Substitutions in a minibinder against a YbjN domain-containing protein

The starting design is a 76-residue minibinder that lays its third strand alongside a strand of its target, a YbjN domain-containing protein from Pseudactinotalea. All structures and binding outcomes here are computed, not measured.

Target sequence: MTDPAGLPSTSDLPQGVSITRIAGLLVPDGWTLDDAGALRRRWPQLEIAITMQSTDGVLLLFRGSHVGAPIPLERRRAVEAFANDWHRSRIWPTIAVSTTESAVVMQTHLGVDVTAGLTTAQLDDYLRIGIGTTHQFFATAAESAILPSLPETGGASADPEAG

Starting binder sequence: MKNKKIKLKVEAEVDEDGYLLVKAIDKKGNVYFAKSPDKDSYLKPTKFLFEVMDDDGEYYVVPVVYSPEKGIRVEN

Predicted complex (target, then binder):
Amino acid sequence: MTDPAGLPSTSDLPQGVSITRIAGLLVPDGWTLDDAGALRRRWPQLEIAITMQSTDGVLLLFRGSHVGAPIPLERRRAVEAFANDWHRSRIWPTIAVSTTESAVVMQTHLGVDVTAGLTTAQLDDYLRIGIGTTHQFFATAAESAILPSLPETGGASADPEAG
Amino acid sequence: MKNKKIKLKVEAEVDEDGYLLVKAIDKKGNVYFAKSPDKDSYLKPTKFLFEVMDDDGEYYVVPVVYSPEKGIRVEN
Repeated sequence: MTDPAGLPSTSDLPQGVSITRIAGLLVPDGWTLDDAGALRRRWPQLEIAITMQSTDGVLLLFRGSHVGAPIPLERRRAVEAFANDWHRSRIWPTIAVSTTESAVVMQTHLGVDVTAGLTTAQLDDYLRIGIGTTHQFFATAAESAILPSLPETGGASADPEAG
Repeated sequence: MKNKKIKLKVEAEVDEDGYLLVKAIDKKGNVYFAKSPDKDSYLKPTKFLFEVMDDDGEYYVVPVVYSPEKGIRVEN
């Protein structure tokens, strides 16, 4: 929806991008800013962390991490094949596959160079894109059966008690 | 968090649409997958960067768009 007068809003001028500016947009939507300056939000199988890096210019960074039940180590090759296949049709996000001693770790990343600043509309768009593409990746992964099943409402014992 | 760059073993192919598909492998065996944002980026291999954003044992790869003077812009 445009400005009521049809004129460009002054809030559409480019402004510096900071974690505080982003927090103003996301905390009302359930995001939490932690002590390290990361905005985080968690869903059943996904945590997204948003951070800023200022080492060489200013980067807005989106990191998706699989959370919940661990991915079994025997699925590593399937996870790698899925990640490779994702990029056959999609550019965002990038994917990292690693392991602990007992689980496959799958994470995603997207970086946006925001050194020149962003208008409010541009920032909203990048947040939607970074968060949205991360959700799309993990939703697709869940449909492809490489993630453990979510805790089900019908996950009760298969054997009713006979006494 | 410390910013540093590490050397990755990179395997790459050009997909059917002309984009570069990249598989990068670090010395720990962690694997990173990315797709170039532009066709023909394999003809200018110097700036599709993989960066380590943390040296406490966690790694992530950030695709850096090759723009010599400008980053990605969203236009309304």

The binder's Val31 and Phe33 form backbone hydrogen bonds with the target's Val97 and Ile95. Phe33 also rests against Glu80, Ala83 and Asn84 on a target helix, near a salt bridge from binder Glu13 to target Arg88. On the other side of the paired strands, binder Tyr60 lies against the target's Arg63 and His109. Each variant is made from the running best and compared with it, and the substitutions are always in the binder.

The first variant changes alanine 34 to tyrosine, tyrosine 60 to histidine, glycine 71 to histidine and valine 74 to leucine. Computed binding goes down. The model cannot place this binder reliably, so there are no new contacts to read. Ala34 sits against target Thr94, where a tyrosine may be too bulky, but Tyr60 is also at the interface and the effects cannot be separated.

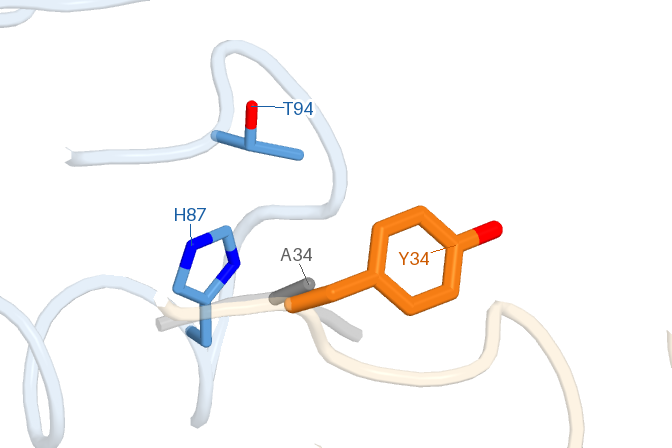
Alanine 34 to tyrosine near target His87 and Thr94, with the old side chain gray, the new one orange and target residues blue. The close-ups each come from a single predicted structure, whose polar contacts are dashed; some don't hold up in repeat predictions, and the text doesn't count them.

Aspartate 15 to asparagine, asparagine 30 to phenylalanine, valine 61 to alanine and arginine 73 to isoleucine together are predicted to destabilize the complex. No dependable pose emerges. Of the original residues, Asn30 has the clearest contact, against target Ser98, and a large ring might fit poorly beside that small polar residue.

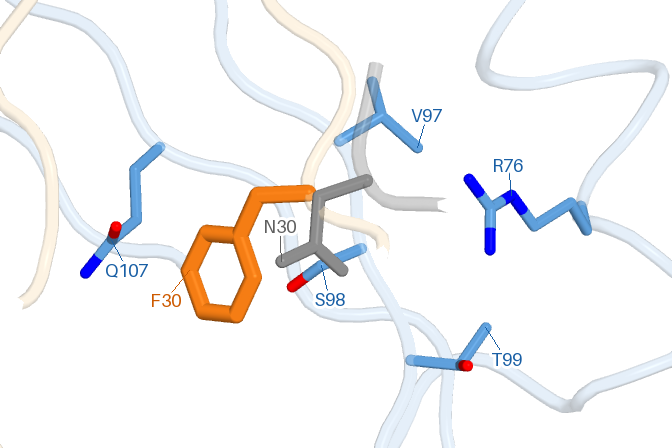
Asparagine 30 to phenylalanine, with target Arg76, Val97, Ser98, Thr99 and Gln107.

With valine 31 to methionine, alanine 34 to asparagine, lysine 35 to tyrosine and tyrosine 60 to tryptophan, the design is less likely to bind, by the model. Its placement is uncertain too. All these positions touch the target and each gains bulk, so crowding is plausible, though no single one can be blamed.

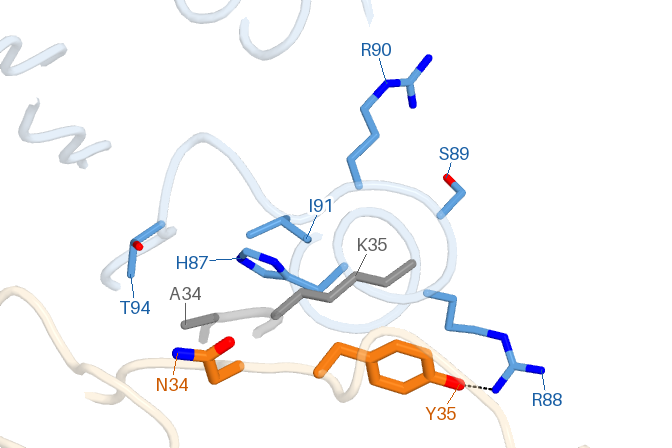
Lysine 35 to tyrosine and alanine 34 to asparagine, beside target His87 through Ile91 and Thr94.

Lysine 35 to glutamate, on its own, lowers computed binding. The lysine lies along target His87 and Ile91 and hydrogen bonds to the His87 backbone, while the variant has no settled pose. Glutamate is shorter and cannot donate a hydrogen bond to a backbone carbonyl, which probably explains the loss.

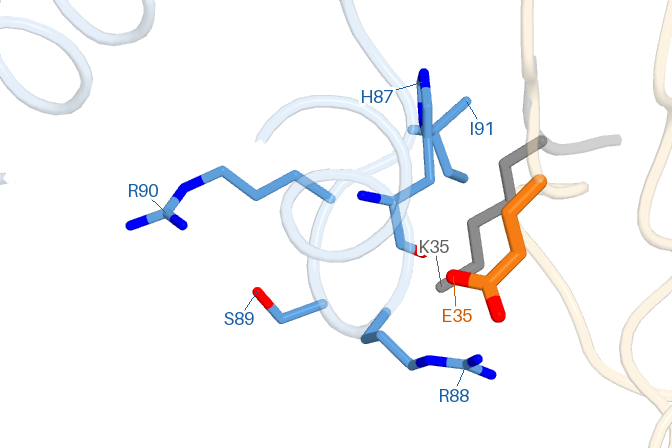
Lysine 35 to glutamate, laid onto the earlier design's pose, beside target His87 through Ile91.

The next variant combines glutamate 13 to aspartate, tyrosine 32 to tryptophan, tyrosine 60 to isoleucine and valine 62 to asparagine, and is predicted to destabilize the complex. Again the model finds no convincing arrangement. Aspartate keeps the charge but may fall short of target Arg88, and tryptophan may not fit where Tyr32 covers target Ala96.

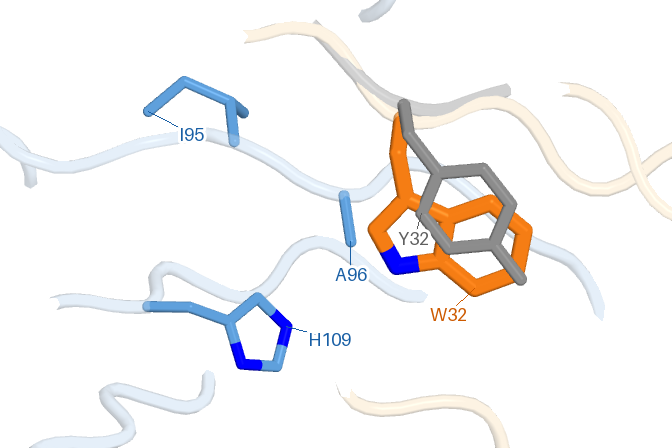
Tyrosine 32 to tryptophan, with target Ile95, Ala96 and His109.

Changing only glutamate 13 to phenylalanine makes the design less likely to bind, by the model. The pose becomes unreliable. A neutral ring cannot form the salt bridge with target Arg88, which suggests that the charge pair helps hold the starting design in place.

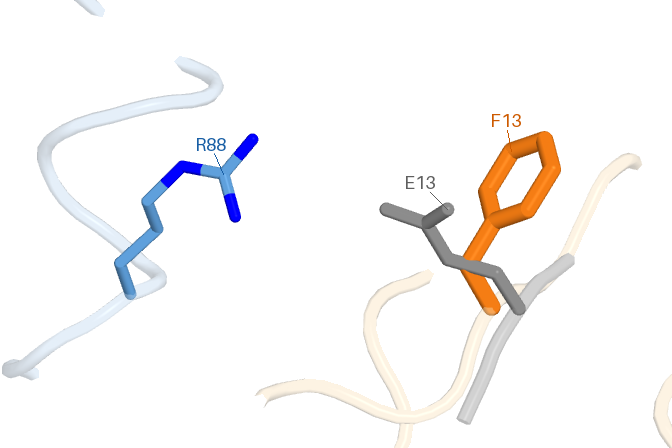
Glutamate 13 to phenylalanine beside target Arg88.

Valine 61 to histidine leaves computed binding about the same. The valine only grazes target Thr94 and His109. In a shifted pose, the histidine hydrogen bonds to target Gln53 and leans on target Leu61, and binder Glu51 gains a salt bridge to target Arg63. New contacts do not necessarily add up to a predicted gain, and the starting design remains the running best.

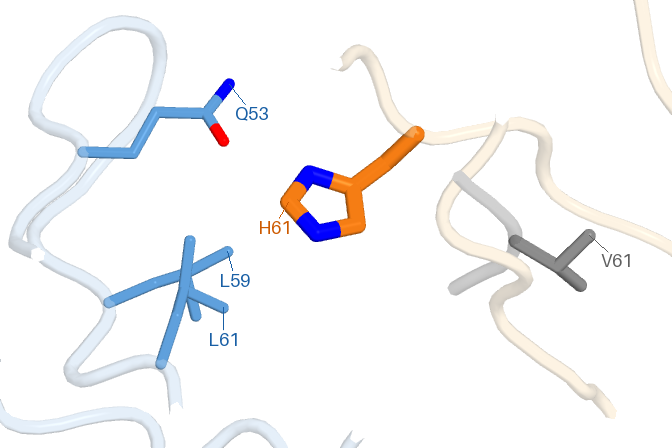
Valine 61 to histidine with target Gln53, Leu59 and Leu61, the old binder laid onto the new pose.

For valine 31 to glutamate, computed binding goes down. The valine pairs with target Val97 through the backbone, and the variant cannot be docked with confidence. Glutamate has the same backbone groups, so the side chain is the likely cause: it favors strands less than valine does and would put a negative charge near target Glu80.

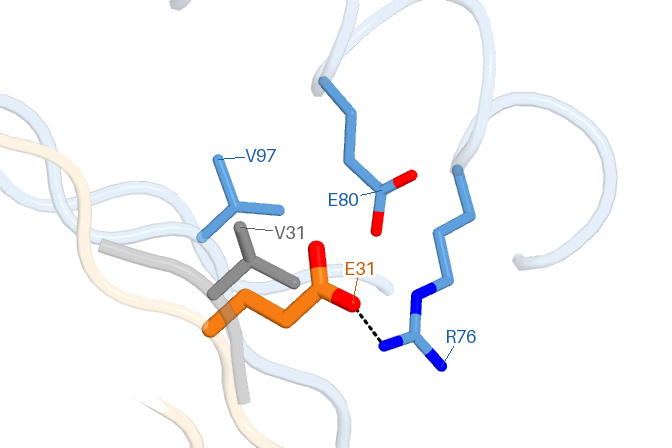
Valine 31 to glutamate, with target Arg76, Glu80 and Val97.

Glycine 29 to serine is predicted to stabilize the complex greatly. Both residues make a backbone hydrogen bond to target Arg76, but the pose shifts. Binder Phe50 now meets target Thr94 and binder Glu51 forms a salt bridge with target Arg63, while binder Leu21 and Ala34 ease away from target His87 and Thr94, respectively. Serine restricts the backbone more than glycine and may favor this seating. The salt bridge alone seems insufficient, since it also appears in the His61 variant. This becomes the running best.

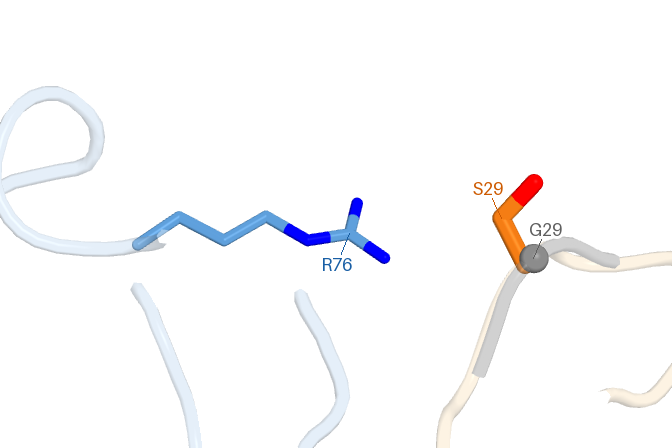
Glycine 29 to serine beside target Arg76.

Adding alanine 34 to threonine raises computed binding. In the new pose the alanine only brushes target His87 and Thr94, whereas threonine both presses against Thr94 and hydrogen bonds to it. A small, branched side chain with a hydroxyl appears to fill the gap while suiting the strand. Thr34 is carried forward with Ser29.

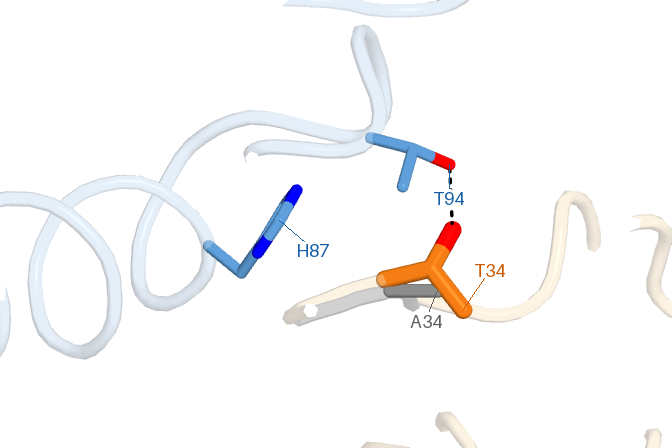
Alanine 34 to threonine, with target His87 and Thr94.

Tyrosine 19 to phenylalanine, tyrosine 32 to leucine, threonine 34 to glutamate and lysine 35 to arginine together make the design far less likely to bind, by the model. No trustworthy pose remains. The original residues cover the target's Ile91, Ala96, Thr94 and His87. Losing the threonine's hydrogen bond may contribute, but the conservative-looking substitutions are not tested separately.

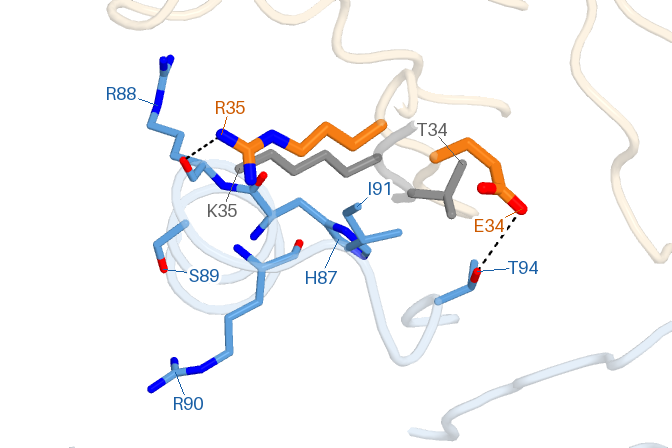
Lysine 35 to arginine and threonine 34 to glutamate, beside target His87 through Ile91 and Thr94.

Computed binding falls sharply with leucine 21 to alanine. By now the leucine makes only a glancing contact with target His87, and alanine makes no consistent one. So small a change in contact hardly explains the result; the leucine may instead support the binder's own fold next to the pairing strand.

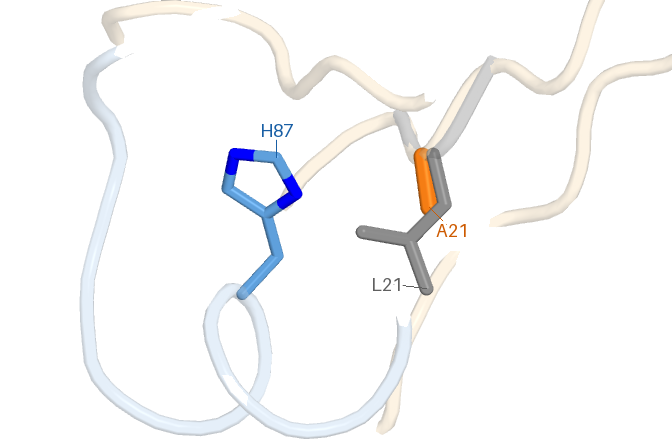
Leucine 21 to alanine near target His87.

A variant with leucine 43 to lysine, proline 45 to valine, methionine 53 to proline and valine 61 to leucine is predicted to stabilize the complex. Positions 43, 45 and 53 have no lasting target contact before or after. In the current pose binder Val61 touches target Gln53 and Leu59; the leucine keeps only Gln53, and binder Glu51 newly rests on target Leu61. The gain could come from this repacking or from changes within the binder. The whole set joins the running best.

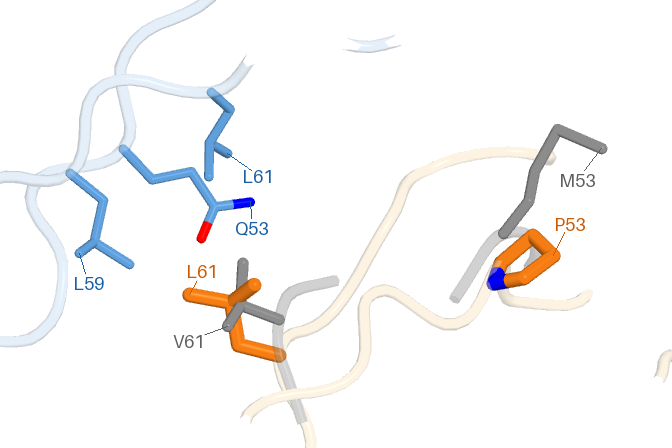
Valine 61 to leucine and methionine 53 to proline, with target Gln53, Leu59 and Leu61.

Leucine 61 to phenylalanine sends computed binding steeply down. The ring keeps the contact with target Gln53 and reaches target Leu61, but binder Glu51 loses its own contact with that leucine. The larger ring may crowd the glutamate. Histidine is tolerated here in an earlier design, so this is not evidence against every ring.

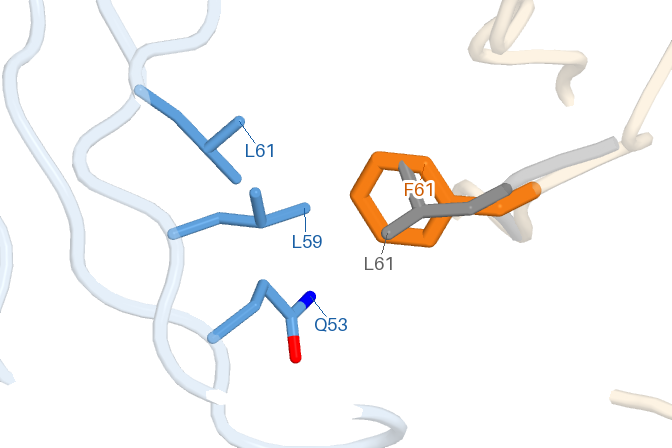
Leucine 61 to phenylalanine, with target Gln53, Leu59 and Leu61.

Glutamate 51 to alanine is predicted to destabilize the complex severely. The glutamate lies across target Leu61 and His109 and pairs its charge with target Arg63. Alanine has neither the reach nor the charge, and the model no longer settles on a pose, suggesting that Glu51 has become an anchor.

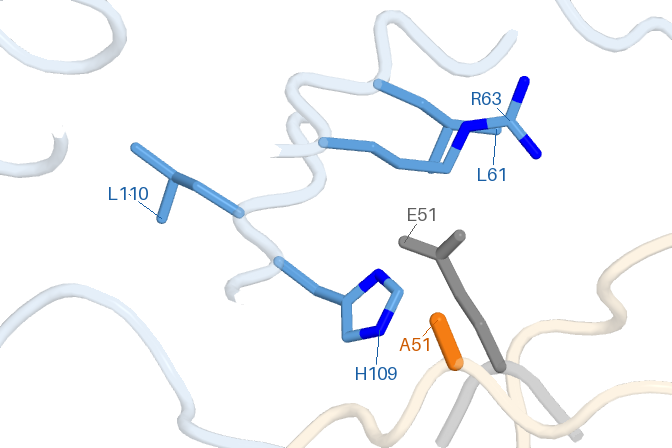
Glutamate 51 to alanine, with target Leu61, Arg63, His109 and Leu110.

With serine 29 to glycine, threonine 34 to alanine, lysine 43 to aspartate and tyrosine 60 to glutamine, the design is much less likely to bind, by the model. Glycine keeps the backbone bond to target Arg76, but alanine gives up the hydrogen bond and close fit with target Thr94. Neither position 43 nor, by this stage, position 60 holds a steady target contact with either residue. Undoing two earlier gains probably accounts for the drop, though the other substitutions may contribute.

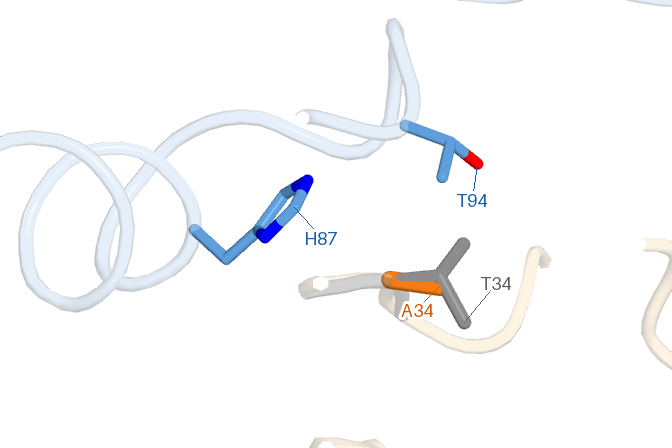
Threonine 34 to alanine, with target His87 and Thr94.

The best design overall carries Ser29, Thr34, Lys43, Val45, Pro53 and Leu61. Its predicted binding is far better than the starting design's, and its interface is modelled with confidence.

Final binder sequence: MKNKKIKLKVEAEVDEDGYLLVKAIDKKSNVYFTKSPDKDSYKKVTKFLFEVPDDDGEYYLVPVVYSPEKGIRVEN

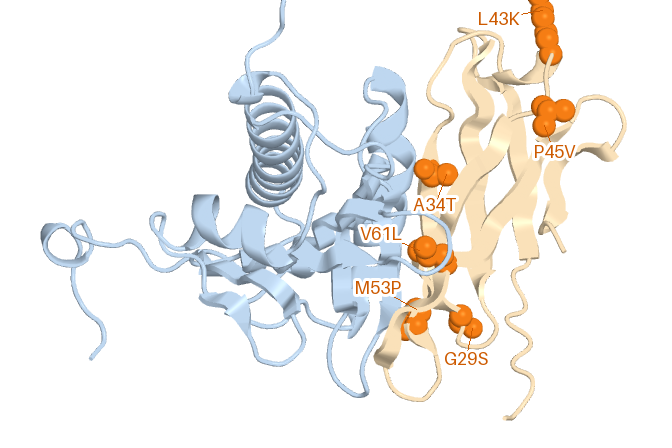
The whole final complex, with the target pale blue, the binder pale orange and the side chains that differ from the start as orange spheres.

Against this target, the predictions favor a binder strand that pairs with the target's Ile95 and Val97, with valine at binder position 31 and a phenylalanine at 33 against the helix. Along that strand they favor serine over glycine at 29, threonine at 34 to hydrogen bond with target Thr94, and lysine at 35 to reach the backbone of target His87. Binder Tyr19, Tyr32 and Phe50 cover target Ile91, Ala96 and Thr94, although none is tested alone.

The other anchor is a glutamate at binder position 51 facing target Arg63, accompanied by binder Tyr59, which lies on that arginine and hydrogen bonds to target Gln107, and by a medium-sized hydrophobic residue at 61 against target Gln53. The predictions disfavor glutamate at binder positions 31 or 35, phenylalanine at 13 or 61, and trimming Leu21 or Glu51 to alanine.